Client: A phenylalanine stands out on this target, an aromatic side chain on a strand with a histidine and an arginine close by in sequence. What is the protein, and what is set against it?

Consultant: It is a DUF3168 domain-containing protein from Hymenobacter, and the binder is a 68-residue minibinder. Every structure and every verdict on binding here is computed; nothing has been measured, so whether any of these designs really binds is unknown.

Target sequence: MPTYDPILTIQKAVFKALGEAQINYVSTPISIYEFVPESAPNHYILLSQQSCIPGATSAARCKVWECTILLDIVTGFPSIQQSTSTVAGEIAAQVLEVLEGKRLELTNGFQMSPTQLIMSNNLIDNKTKDMIDVHRFLRFSFGLEQHQ
Starting binder sequence: SERALRRARRRAIELVQDFVFDYQESGGGKGAIESLELDYDEDEEAFYLYVIYSDGSEVIEYTPEEVQ

The predicted pose of the binder on its target:
Amino acid sequence: MPTYDPILTIQKAVFKALGEAQINYVSTPISIYEFVPESAPNHYILLSQQSCIPGATSAARCKVWECTILLDIVTGFPSIQQSTSTVAGEIAAQVLEVLEGKRLELTNGFQMSPTQLIMSNNLIDNKTKDMIDVHRFLRFSFGLEQHQ
Amino acid sequence: SERALRRARRRAIELVQDFVFDYQESGGGKGAIESLELDYDEDEEAFYLYVIYSDGSEVIEYTPEEVQ
């Protein structure tokens, strides 16, 4: 049986779930990128990192992986005085509603344990005096199994 | 160049996330991270990270990163 790449499988499922959720802030849709375009709006979600570590093969001969995805919720402001963590926090709440504790529909014969949030934090990035990004990072863990 | 700085900034942000993960795995001896702030120092051509912990301590983590 060929071994499929589990991270591509979970990444596709995550993008699909988040895209279908119509994540927004004050009725403005929030785009999800793998690569940030030059014309990106002030608020967006970036898939920043992904990893997959193979686990022990079970007695039932299923392949097991521990996969992670780091989502970077970026919100942009024209000054530190106008900045707030609330915008990224409200977007993060929608992401959590979609992913946390959920089993996503997977392809290529994969099944998964419920999605688990394993890390959340903010970061202020002082890009220029007139451009401040406030980030909310969400790191999710996915236990994937492939049977046959 | 502007492209090189953008790449270096992305790498610096990734290193911040490694720092946060490692801090949480260590048990978080200074309490929760309450604030993280990234700045670029043009003279040093490096990013640094300003950290405030819930125990009230403040630390500047200096992460030299050349623009390439």

The phenylalanine is the target's F137. In the starting model, the binder's helix 1 lays I13 and Q17 against it, with V16 on L123, V20 on M119 and N121, and R9 paired with D125. The binder's first strand runs beside the target's, L36 and L38 sharing backbone hydrogen bonds with I124 and N126.

Client: Start with R9K+V20A, both on helix 1. How does that variant compare with the parent sequence?

Consultant: R9K+V20A is predicted to impair binding, so the parent sequence stays. K9 keeps the salt bridge with D125 but loses R9's contact with K127, while A20 still meets M119 but no longer reaches N121. Lost side-chain surface is a likely reason, though the pair doesn't show which mutation matters more.

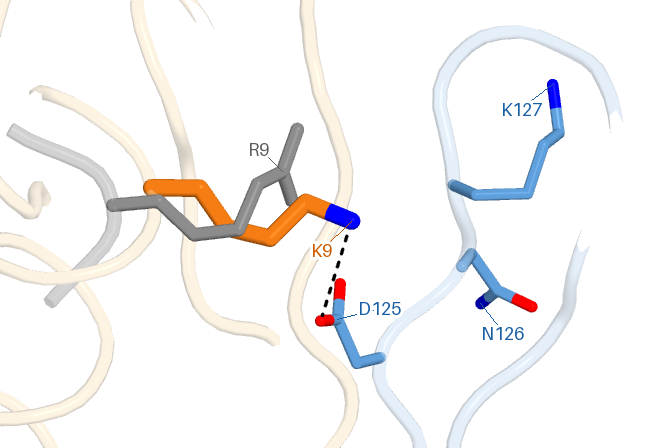
R9K, with the old side chain in gray, the new one in orange and the target's D125, N126 and K127 in blue. Only one of the repeated predictions is pictured each time, with dashes for its possible hydrogen bonds; some don't hold up in repeat predictions, and the text doesn't count them.

Client: What about I13M+L36I, one mutation on the helix and one on the first strand?

Consultant: The I13M+L36I variant is predicted to impair binding strongly, and it is dropped. I13 rests on L123 and F137; M13 sits against D125 and H135 instead. I36 keeps both the contact with L123 and the backbone pairing with I124. The helix position looks the likelier culprit, since it trades nonpolar neighbors for polar ones, but the mutations aren't tested apart.

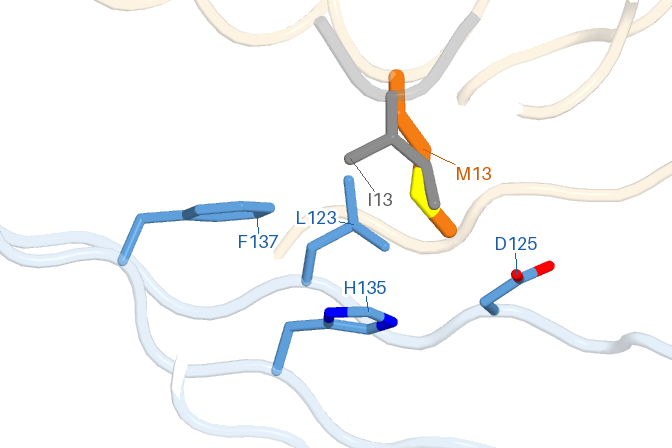
I13M beside the target's L123, D125, H135 and F137.

Client: Next is R10Y+Q17M, which swaps a charged and a polar helix residue for an aromatic and a nonpolar one.

Consultant: Predicted binding is about unchanged with R10Y+Q17M, so the parent sequence stays. R10 has no lasting contact in this parent, and Y10 only grazes L46 and S48. M17 still covers L70 and F137, as Q17 does. Little is gained or lost, which fits the flat result.

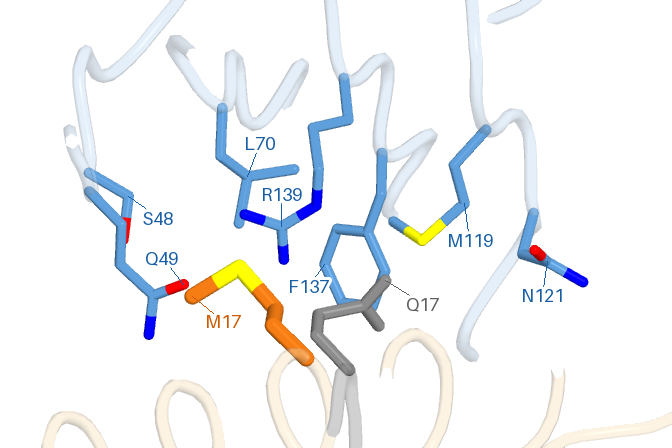
Q17M among target residues including S48, Q49, L70 and F137.

Client: And V20I+E66D? One is on the helix, the other in the loop near the binder's C-terminus.

Consultant: V20I+E66D is predicted to improve binding by a large margin, and becomes the new parent sequence. V20 touches M119 and N121; the larger I20 keeps both and adds F137. Residue 66 meets no target residue before or after. Around them, R10 now reaches L46, I13 reaches H135, and the backbone of E14 bonds to Q49. Extra nonpolar surface at position 20 is the probable reason, although V20I isn't tried alone.

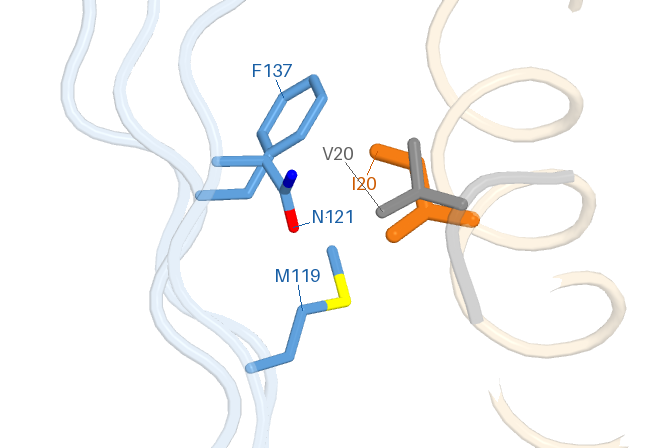
V20I beside the target's M119, N121 and F137.

Client: On that new parent, what does D18N+L36M do?

Consultant: The D18N+L36M variant leaves predicted binding about the same and isn't carried forward. N18 keeps D18's hydrogen bond to Q49, so the negative charge seems dispensable there. M36 loses the side-chain contact with L123 but holds the backbone pairing with I124.

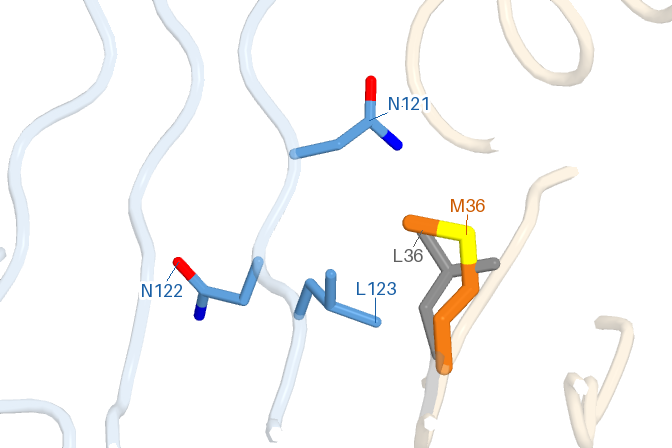
L36M beside the target's N121, N122 and L123.

Client: Y50H is on the binder's second strand. Does it matter?

Consultant: Hardly: Y50H is predicted to leave binding about where it was, and the parent sequence stays. Neither Y50 nor H50 has a lasting contact with the target, so a flat result is unsurprising.

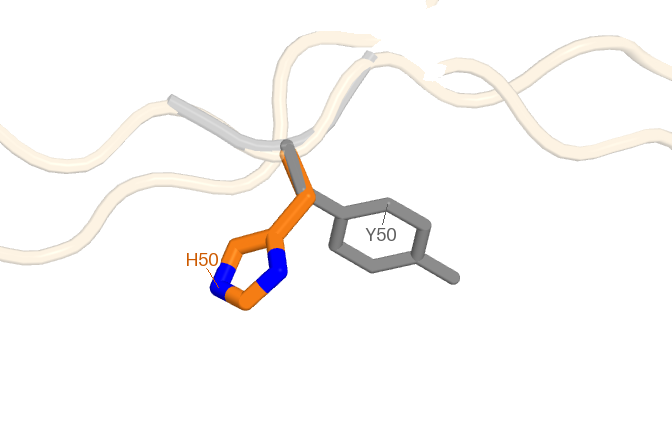
Y50H, with no target residue close enough to be drawn.

Client: R9D+R10I removes two neighboring positive charges and puts a negative one at position 9. What happens?

Consultant: R9D+R10I is predicted to impair binding, and the parent sequence stays. R9 pairs with D125 and lies along K127; D9 pairs with K127 but brings a like charge close to D125. In this parent R10 touches L46 and forms a salt bridge with D72, and I10 does neither. I13 also loses L123. Lost charge pairing probably contributes, but the blame can't be divided between the two.

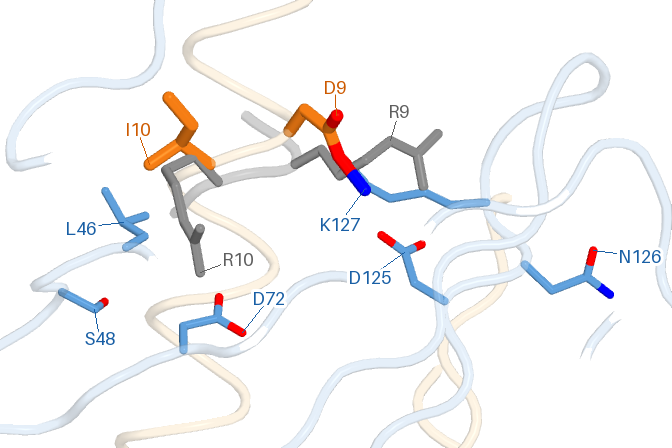
R9D and R10I near target residues including L46, D72, D125 and K127.

Client: Then Q17N+I20K, a shorter amide and a lysine, one helical turn apart.

Consultant: Q17N+I20K is predicted to impair binding strongly, so it is rejected. Q17 bonds to S48 and Q49 and covers L70 and F137; N17 keeps only L70 and F137. K20 gains a hydrogen bond to N121 but gives up I20's contacts with M119 and F137. A charged side chain is a poor match for those two, which may explain much of the drop, though N17 could share in it.

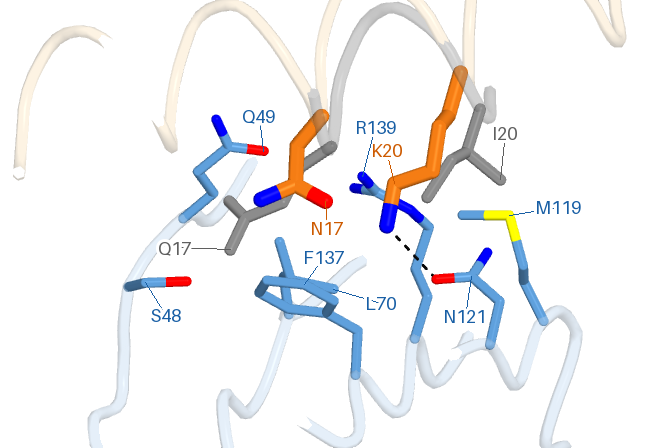
Q17N and I20K among target residues including S48, L70, M119, N121 and F137.

Client: R9K comes back, this time as R9K+I20L. Is it any better on this parent?

Consultant: No, R9K+I20L is predicted to impair binding, and the parent sequence stays. L20 keeps all three of I20's partners, M119, N121 and F137. K9 holds D125 and adds a salt bridge with D133, yet it loses the packing against K127 and leaves two positive charges close together. That points toward R9K, but the pairing leaves it unproven.

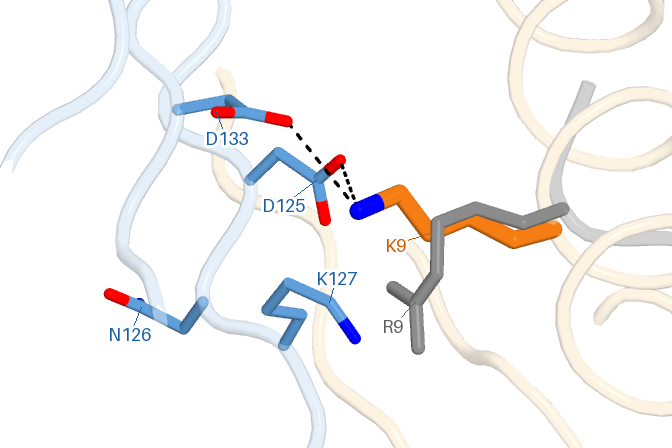
R9K near the target's D125, N126, K127 and D133.

Client: What of R10E+I20A, a charge reversal plus a much smaller side chain?

Consultant: The R10E+I20A variant is predicted to impair binding and goes no further. E10 loses both L46 and the salt bridge with D72, itself acidic. A20 only brushes M119 and N121 and no longer reaches F137. Either loss could be the cause, and the variant doesn't separate them.

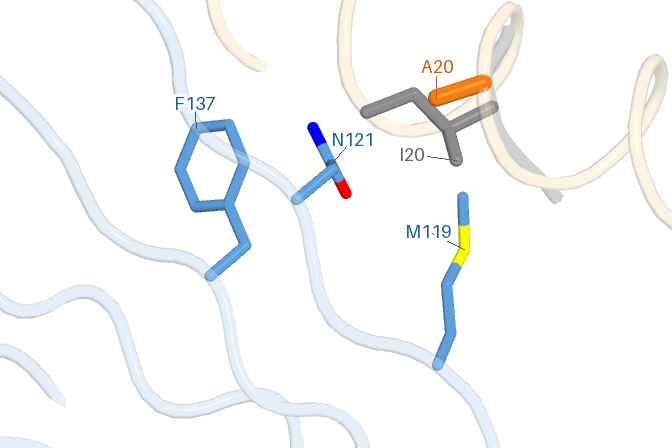
I20A beside the target's M119, N121 and F137.

Client: R9Y stands alone, so its effect should be clean. What is it?

Consultant: R9Y by itself is predicted to impair binding, and the parent sequence stays. Y9 still lies against D125 and K127, and its side chain bonds to the backbone of K127. What goes is the salt bridge with D125, which an uncharged tyrosine can't form, and that is the likely reason. I13 also shifts from L123 to D125.

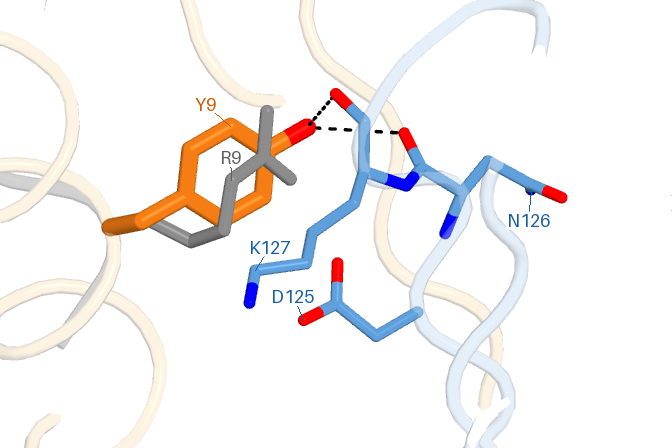
R9Y near the target's D125, N126 and K127.

Client: Q17R is also a single mutation. Does a longer, charged side chain suit position 17?

Consultant: Apparently not: Q17R is predicted to impair binding strongly and is discarded. R17 keeps the hydrogen bond to S48 and the contacts with L70 and F137, but loses Q49. Nearby, R10 lets go of L46 and D72, and E14's backbone loses its bond to Q49. A bulkier, charged residue beside L70 and F137 probably disturbs its surroundings.

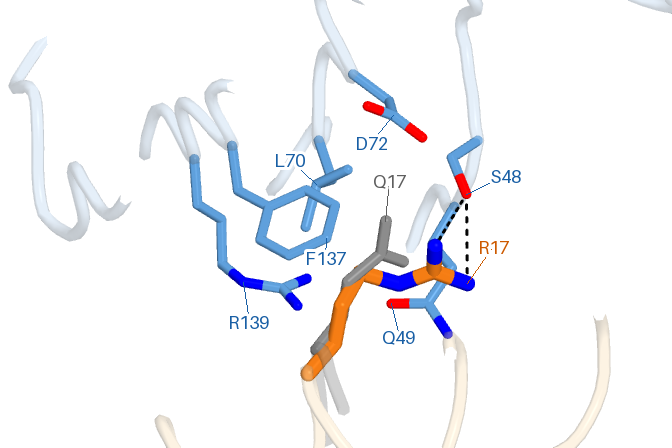
Q17R among target residues including S48, Q49, L70, D72 and F137.

Client: D55K lies in a loop of the binder and swaps a negative charge for a positive one. Where does that lead?

Consultant: D55K is predicted to improve binding, plainly though less dramatically than V20I+E66D, and joins the parent sequence. Neither D55 nor K55 has a lasting contact with the target, so the contacts don't explain the gain.

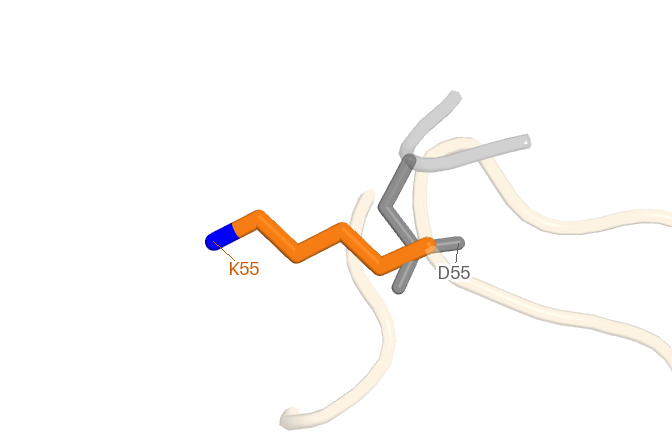
D55K, with no target residue close enough to be drawn.

Client: With K55 in place, how does R9K+Q17L fare?

Consultant: R9K+Q17L is predicted to impair binding, so the parent sequence is kept. K9 again holds D125 and loses K127. L17 still covers Q49, L70 and F137 but can't make Q17's hydrogen bond to S48. R10 also loses L46 and D72, and I13 loses L123. Both mutations give something up, and their shares can't be told apart.

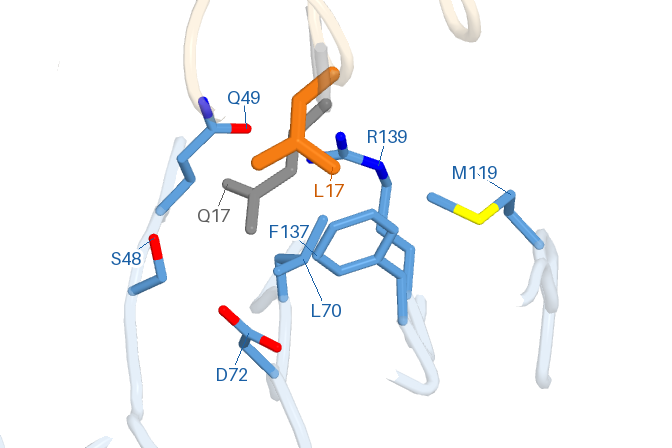
Q17L among target residues including S48, Q49, L70 and F137.

Client: F21Q trades an aromatic helix residue for a polar one. Good or bad?

Consultant: Neither: F21Q leaves predicted binding about the same, and the parent sequence stays. F21 lies against R139, while Q21 makes a hydrogen bond to it. One kind of contact seems to stand in for the other.

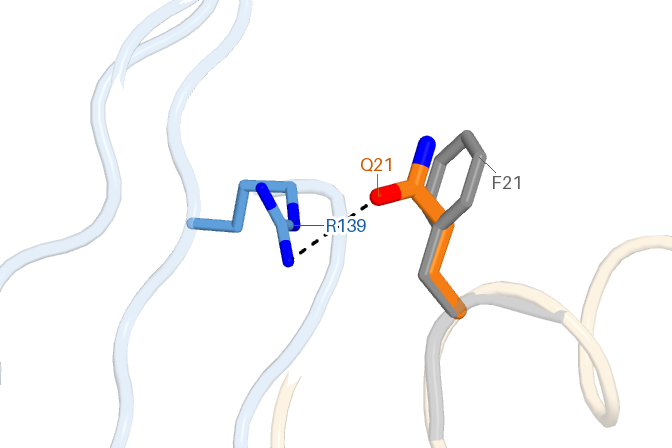
F21Q beside the target's R139.

Client: And R10Y+F21V?

Consultant: Predicted binding again holds about level with R10Y+F21V, and nothing is carried forward. Y10 gives up L46 and the salt bridge with D72 and rests on the target's V36. V21 still touches R139. I13 loses L123 and Q17 loses Q49, so the contacts alone would suggest a decline that the prediction doesn't show.

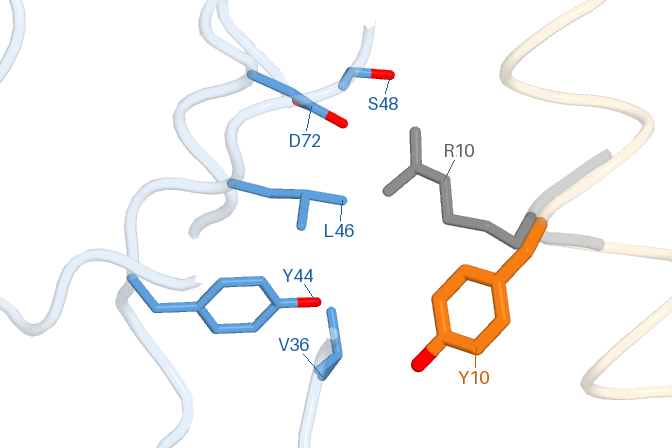
R10Y near target residues including V36, L46, S48 and D72.

Client: I20L returns with E25Q, also on the helix. How does that pair do?

Consultant: I20L+E25Q is predicted to bind about as well as the parent sequence, which stays. L20 meets the same M119, N121 and F137 as I20, and residue 25 has no lasting contact either way. Leucine and isoleucine are equally nonpolar and alike in size, which fits the result.

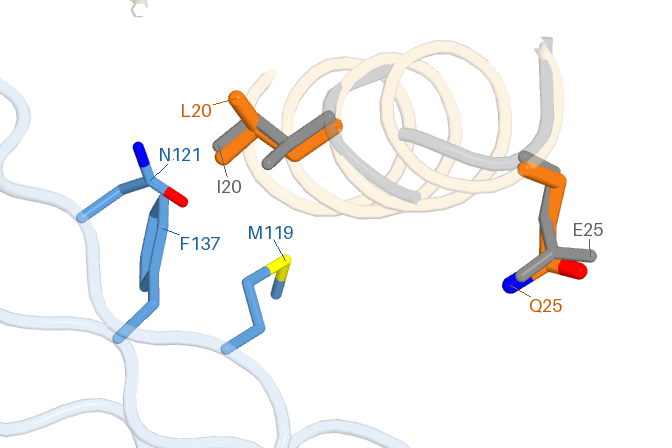
I20L and E25Q near the target's M119, N121 and F137.

Client: Which design comes out on top?

Consultant: The best is the starting design with V20I, E66D and D55K, predicted to bind far better than the start.

Final binder sequence: SERALRRARRRAIELVQDFIFDYQESGGGKGAIESLELDYDEDEEAFYLYVIYSKGSEVIEYTPEDVQ

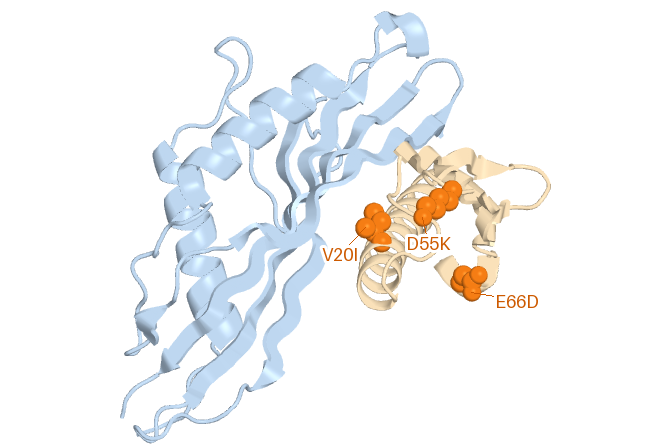
The whole final complex, with the target in pale blue, the binder in pale orange and the side chains that differ from the start as orange spheres.

Client: So what does this target want from a binder?

Consultant: The predictions favor a helix with a nonpolar face against L123, M119 and F137. Position 20 wants a mid-sized aliphatic residue: isoleucine or leucine reaches all three of M119, N121 and F137, while the variants with alanine or lysine there do worse. Position 13 seems to want isoleucine, though its one replacement, methionine, comes paired with L36I.

At position 17, glutamine suits a spot that is part polar, at S48 and Q49, and part nonpolar, at L70 and F137. Arginine is the clear thing to avoid; methionine is tolerated in an earlier parent, and the asparagine and leucine results are clouded by partner mutations.

Position 9 favors arginine, which combines a salt bridge to D125 with contact along K127. Tyrosine alone does worse, and so does every variant carrying lysine or aspartate, always in company. Position 10 is less settled: arginine can pair with D72, yet tyrosine passes in both its variants. Position 21 is forgiving beside R139.

On the first strand, the backbone pairing of L36 and L38 with I124 and N126 is worth keeping; it survives both changes at L36, whose own side chain looks less critical. Finally, D55K is a reminder that a mutation away from the interface can shift the prediction for reasons the contacts don't reveal.